# Side-chain edits at the interface between a nanobody and a PqqD family protein

The target was a PqqD family protein from Sphingomonadales, possibly a single domain of a longer chain. The site under study was a largely helical surface, bordered by a strand and several loops.

Target sequence: MKQIANDRKITKSGNHVETLVDDEIVLMHIDSGKFFSLSETSRRMWELLGEHDTLPSLVDAMAAEYEVKRGQCEAELTSVLLDLQERTLVTVS

Starting nanobody (VHH): QVQLVESGGGLVQPGGSLRLSCAASGFTFSDANLAWFRQAPGKEREGVSWLSAFLGFKTYVDSVKDRFTISRHNANNTVYLQMNMLKPEDTAIYYCAARRSSEFPHAPEDYDYWGQGTQVTVSS

Computed backbone of the complex, before any changes:
């Protein structure tokens, strides 16, 4: 399974605009015009990504706000962040 | 024992809507990654929509994006697929699937539990 090294920086790509609609963040990719939405816990993850730019820091922040096993949080965040990277919504550097 | 039971399939005209339900039992529903797959005659089973356990992260195959919505209701252990603007190419048996792993996979071979399927037919 693909991994994200602990010292890599995870940042929002800046290649999108975003707005809040009915408790969801709707992202529009500037180049393609494609939409993507984040709701509930994934919306909060996206908000925290603005303050936490490494996987361990983001995992710590999420686990502090939610009742979740740290291992589950890390594994699912890794999968989701890699999906967002593939969509060019985040950059891992 | 784990059980997934789909319902809500049927015959509908193009442009119509259906809401599929999948009632789950025998596992901690809130800890599961959930998905809908479909299989049309003569084709391989393909993923339709996925919902992650913790983040509630939703993804869709491109052909159904903006027409289908996956959701779940933890109080009644049910996952839903709202299908709008249905097209003949959406005709298939739809399957609910679940995985208790912390990973969020998309391939059918990575899902542990399956329902029996419900037929959706879109025809004029």

Residues are numbered sequentially along each chain, without an antibody numbering scheme. All structures and outcomes came from computational prediction, and none was confirmed by experiment.

In the starting complex, the nanobody's CDR2 loop laid F54, L55 and F57 against mostly nonpolar target residues and formed hydrogen bonds with target E76. Every edit was made in the nanobody, and each mutant was compared with the reference, meaning the best design up to that point.

## F57M

In CDR2, F57 rested against target F36, L38, V80, D83 and L84. With methionine in its place, the mutant was predicted to bind much worse and was discarded. M57 reached only target S79, V80 and D83, while nanobody L55 and K65 lost hydrogen bonds to the target backbone. A slender, flexible chain probably could not span the patch that the flat ring had covered.

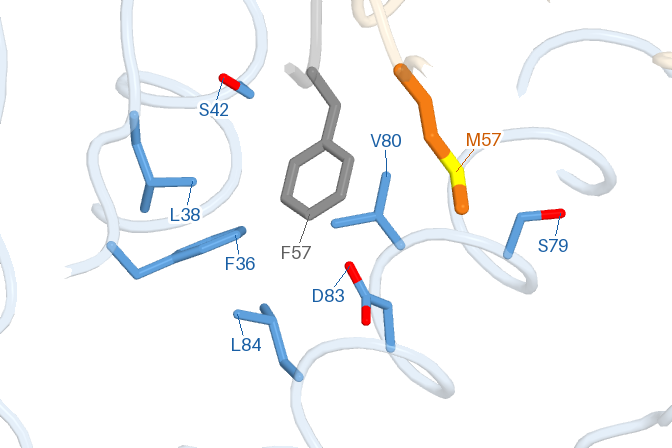
F57M is shown near target F36, L38, V80, D83 and L84, with the old side chain gray, the new one orange and target residues blue. Throughout, dashed lines are the polar contacts of just the one model drawn; the text goes by what most predictions agree on, which may be fewer bonds.

## S102P

S102, in CDR3, touched target Q72. The proline mutant was predicted to bind better and became the reference. P102 kept that contact and added target A75, and the backbone of nanobody F104 gained a hydrogen bond to target S79. Proline restricts backbone motion, so it may have steadied the loop while supplying a small nonpolar surface.

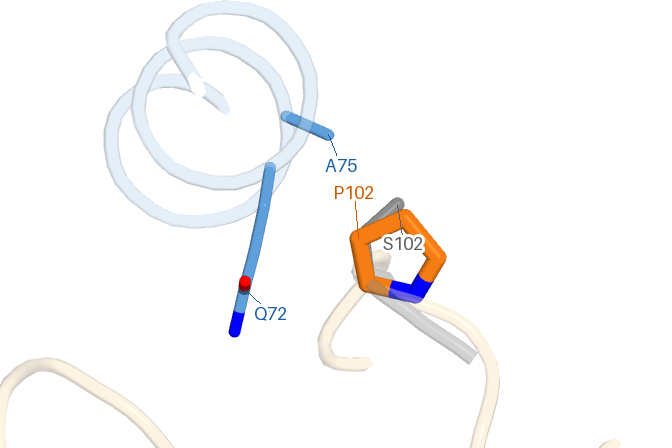
S102P is shown with target Q72 and A75.

## S52D, F54P, F57L and F104Y

Before these edits, S52 hydrogen-bonded to target E76, F54 lay among target T41, M62, Y66, V68 and C73, F57 covered its nonpolar patch, and the F104 backbone bonded to target S79. The mutant was expected to be a far weaker binder and was dropped. It had no reliable predicted pose. An acid beside E76 and the loss of both CDR2 rings were plausible causes, but could not be separated.

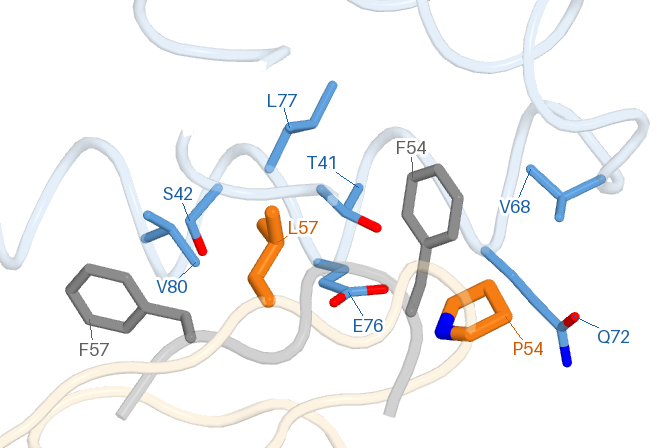
F57L and F54P are shown with target T41, S42, V68, E76 and V80.

## S52H

Histidine replaced the CDR2 serine that hydrogen-bonded to target E76. This mutant was predicted to bind much worse, so serine stayed. H52 still touched E76 but formed no hydrogen bond, and nanobody K65 lost its bond to target F35 and lay near the like-charged target R87. The ring was probably too bulky to reproduce the geometry of the small hydroxyl.

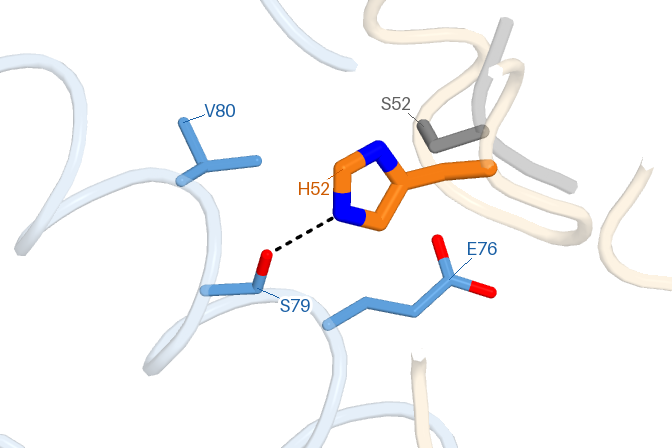
S52H is shown beside target E76, S79 and V80.

## F54D

The ring of F54 sat among target T41, M62, Y66, V68 and C73. Aspartate here was expected to give a weaker binder and was not retained. The pose shifted, leaving D54 against target V68 and Q72 and close to the negative charge of target E76, while nanobody L55 lost its contacts with target S42. A short acid seemed poorly suited to a largely nonpolar pocket with a glutamate at its edge.

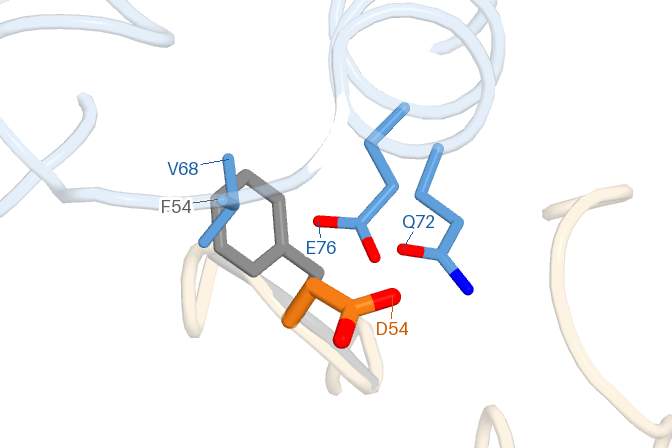
F54D is shown with target V68, Q72 and E76, the old binder laid onto the new pose.

## T59W

T59, in CDR2, only grazed target D83 and R87. The tryptophan mutant was predicted to bind far worse and was set aside. W59 made new contacts, lying against target F36, V80, D83 and R87, but nanobody F57 lost D83 and gained target M45. The large ring may have crowded a patch that F57 already occupied.

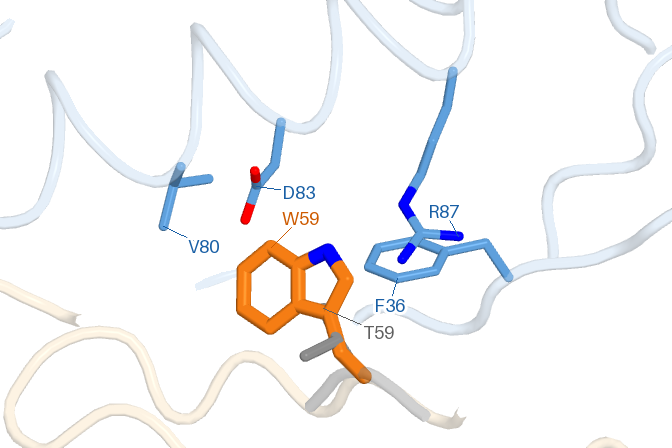
T59W is shown with target F36, V80, D83 and R87.

## A53E, G56R, F57L and F104Y

A53 and G56 lightly brushed target E76, G56 also bordered target S42, F57 covered the patch around target V80, and the F104 backbone bonded to target S79. Together the edits were expected to make a much weaker binder, and none was kept. R56 formed a salt bridge with target E40, but E53 found no steady partner, and L57 and Y104 made only glancing contact. The new ion pair apparently could not offset the lost packing, although no single edit could be blamed.

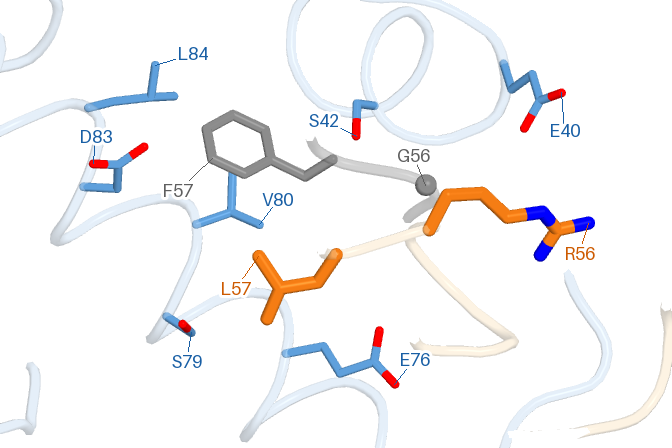
F57L and G56R are shown with target E40, S42, E76, V80 and D83.

## N33L, S52Y, F54W and L55S

N33, in CDR1, skimmed target E76, to which S52 and the F54 backbone were hydrogen-bonded. L55 nestled among target T41, S42, M45, E76, L77 and V80. The mutant was predicted to bind much worse and was rejected. No dependable pose emerged, so contacts could not explain the result, though enlarging residues 52 and 54 while making residue 55 small and polar may have spoiled the fit of CDR2.

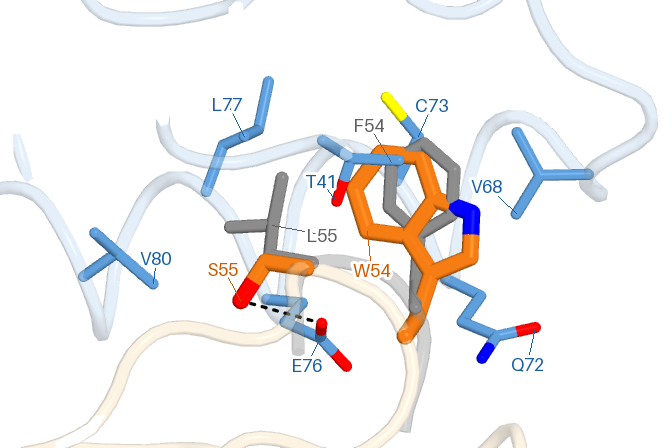
F54W and L55S are shown with target T41, V68, C73, E76, L77 and V80.

## F54L, F57L, T59D and E103K

F54 and F57 filled their respective nonpolar sites, T59 bordered target D83 and R87, and E103 touched target M1. A far weaker binder was expected from this combination, and the reference stood. The mutant could not be placed on the target with confidence. Leucine may have been an inadequate substitute for the rings, but the accompanying charge changes left this uncertain.

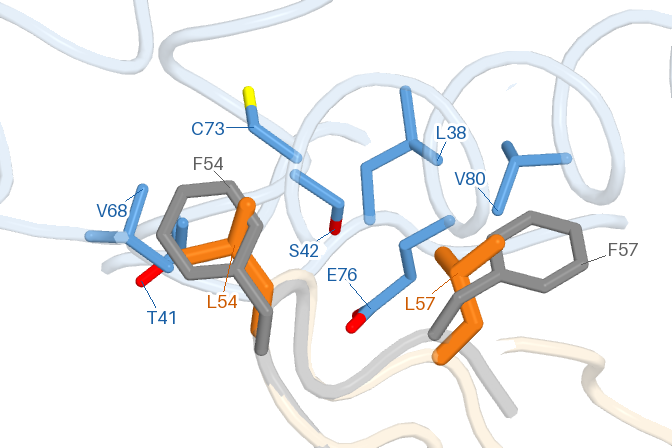
F54L and F57L are shown with target L38, T41, V68, C73, E76 and V80.

## F57Y, E103Y, F104W and H106R

F57 lay across target F36, L38, V80, D83 and L84. In CDR3, E103 touched target M1, the F104 backbone bonded to target S79, and H106 made faint contact with target D83. This mutant was predicted to bind better, and all four edits entered the reference.

Y57 gave up F36 but kept the rest of its patch and hydrogen-bonded to D83. Y103 added contact with S79, W104 spread over S79, V80 and D83, and R106 formed a salt bridge with D83, although it lay near the like-charged target R87. Broader aromatic coverage and polar partners for D83 could each have helped, and this comparison did not distinguish them.

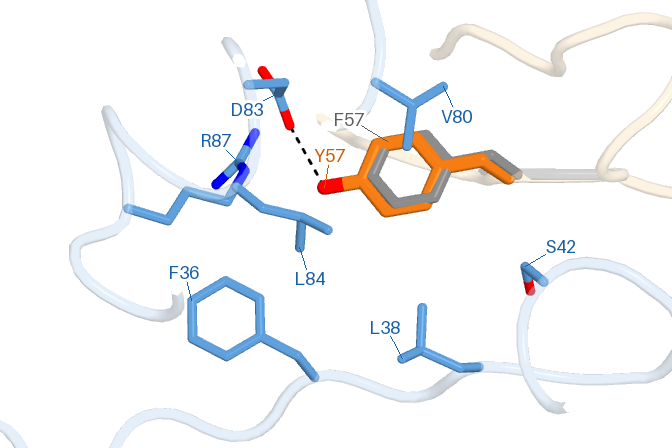
F57Y is shown with target F36, L38, V80, D83, L84 and R87.

## F54Y, L55I, Y57W and W104K

F54 and L55 occupied neighboring sites around target T41, while Y57 and W104 both lay against target V80 and D83. The mutant was expected to be a much weaker binder and was abandoned. It yielded no trustworthy pose. The CDR2 edits were chemically conservative, but their altered shapes, the loss of the tryptophan at 104, or both may have disrupted a close fit.

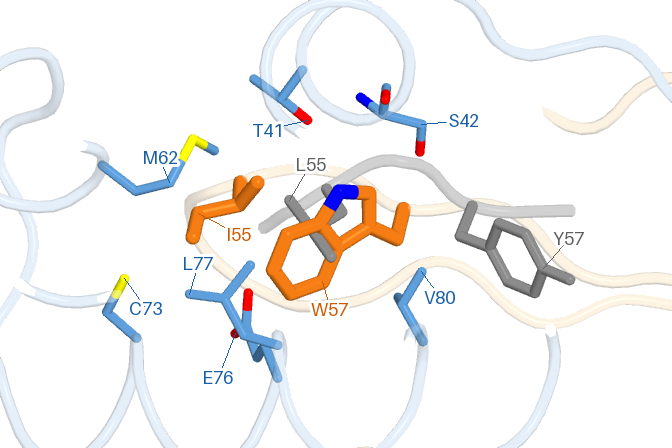
Y57W and L55I are shown with target T41, S42, E76, L77 and V80.

## R106H

This edit restored the original histidine in CDR3, where R106 formed a salt bridge with target D83 and lay near target R87. The mutant was predicted to bind about as well as the reference, which kept arginine. H106 only brushed D83. The salt bridge therefore seemed to add little, perhaps because repulsion from R87 offset it, and the earlier gain more likely came from the edits accompanying H106R.

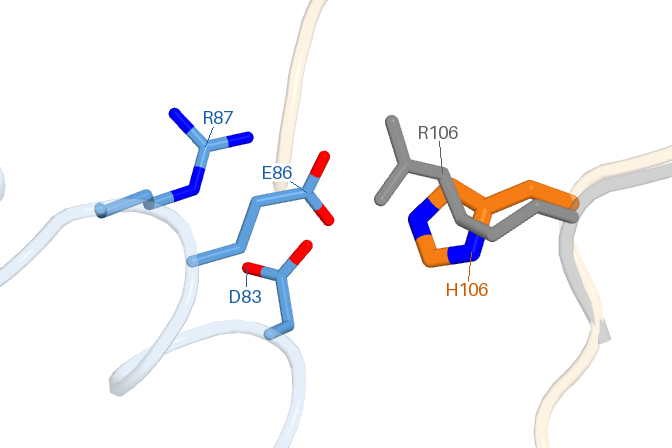
R106H is shown with target D83, E86 and R87.

## N33H

In CDR1, N33 had only slight contact with target E76. Histidine left predicted binding essentially unchanged and was not adopted. H33 lay more fully against E76, but nanobody P102 lost target A75, so one small contact may simply have been traded for another.

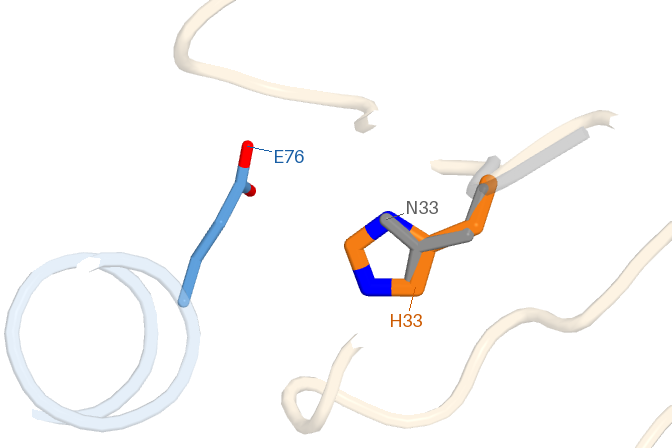
N33H is shown beside target E76.

## P105S

P105, in CDR3, had no persistent contact with the target. The serine mutant was expected to be a stronger binder and became the reference. S105 made no steady contact either, but nanobody Y57 gained a hydrogen bond to target R87 and Y103 reached target A75, while the nanobody A53 backbone lost a bond to target E76. The effect was presumably indirect, with a freer backbone letting nearby residues settle.

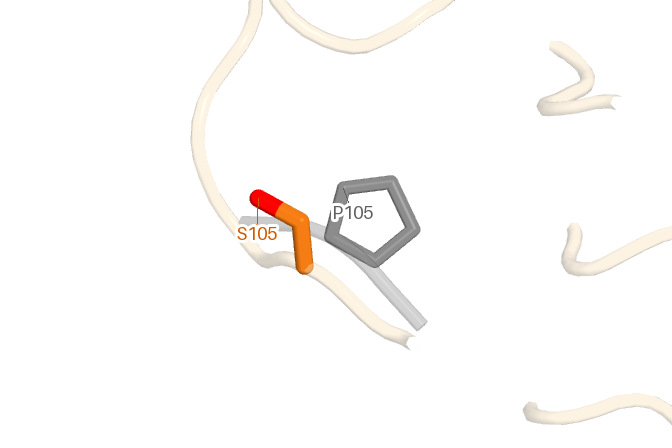
P105S is shown with no target residue close enough to be drawn.

## S52G

Glycine removed the CDR2 side chain that touched and hydrogen-bonded to target E76. The mutant was predicted to bind worse, and serine was retained. G52 had no steady contact, nanobody Y57 lost its bond to target R87, and W104 no longer lay against target S79. Small size alone thus appeared insufficient, suggesting that the hydroxyl itself contributed.

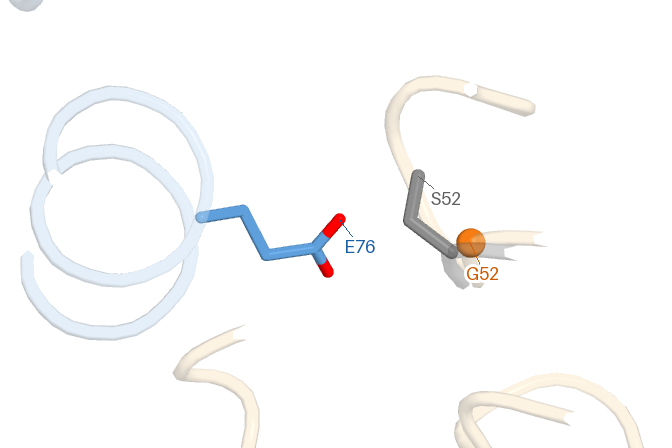
S52G is shown beside target E76.

## S52R

Here a positively charged arginine replaced the serine bonded to target E76. The result was expected to be a far weaker binder and was not carried forward. R52 formed no salt bridge with E76, instead hydrogen-bonding to target S79 and touching target V80. The salt bridge between nanobody D62 and target K34 also disappeared. As with histidine, the side chain was probably too large for the space.

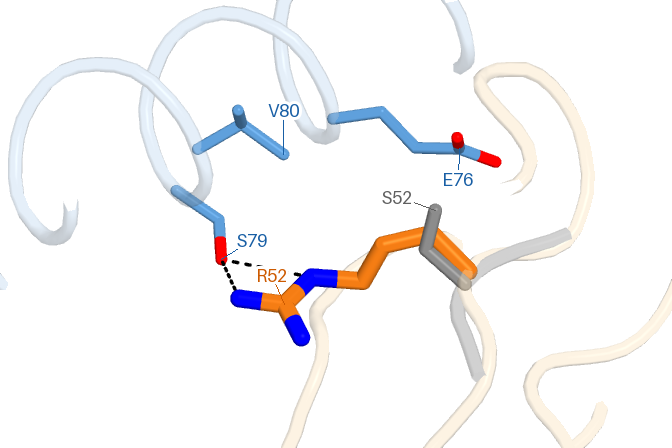
S52R is shown with target E76, S79 and V80.

## Y103R

Y103, in CDR3, lay against target M1, A75, T78 and S79 and hydrogen-bonded to the backbone of target K2. Arginine was predicted to bind about equally well, and tyrosine remained. R103 kept the M1 contact and the K2 bond but lost the others, suggesting that the ring's contacts with the helix were dispensable.

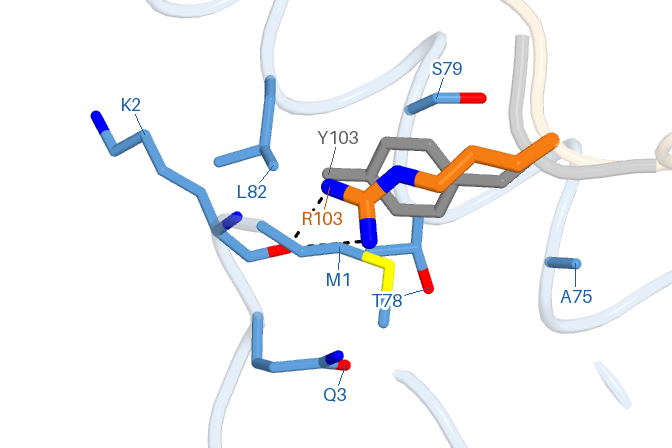
Y103R is shown with target M1, K2, A75, T78 and S79.

## The resulting design and the preferences of the target

The best design carried F57Y, S102P, E103Y, F104W, P105S and H106R. It was predicted to bind far better than the starting nanobody, with a confidently modelled interface.

Final sequence: QVQLVESGGGLVQPGGSLRLSCAASGFTFSDANLAWFRQAPGKEREGVSWLSAFLGYKTYVDSVKDRFTISRHNANNTVYLQMNMLKPEDTAIYYCAARRSPYWSRAPEDYDYWGQGTQVTVSS

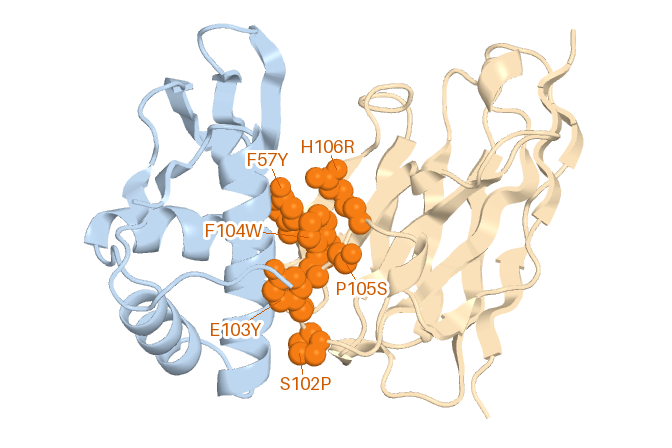
The whole final complex is shown with the target pale blue, the binder pale orange and side chains that differ from the start as orange spheres.

The predictions favored an interface built on CDR2. Nanobody position 52 preferred a small hydroxyl for target E76. Position 54 preferred phenylalanine, which sat among target T41, M62, Y66, V68 and C73, and position 57 suited phenylalanine or tyrosine over target L38, V80 and L84, with tyrosine also bonding to D83 and R87. Between them, L55 lay against target M45, L77 and V80, although it was never changed alone.

In CDR3, the predictions favored proline at 102, beside target Q72 and A75, and serine over proline at 105. Tryptophan at 104 extended coverage of target S79, V80 and D83, but its separate contribution was not established. Nanobody positions 33, 103 and 106 tolerated the single alternatives tried.

The predictions disfavored a bulky or absent side chain at 52, an acid at 54, methionine at 57 and tryptophan at 59. Every mutant that changed several CDR2 residues at once was also predicted to bind much worse. Added contacts or salt bridges brought no predicted gain when the fit of that loop was disturbed.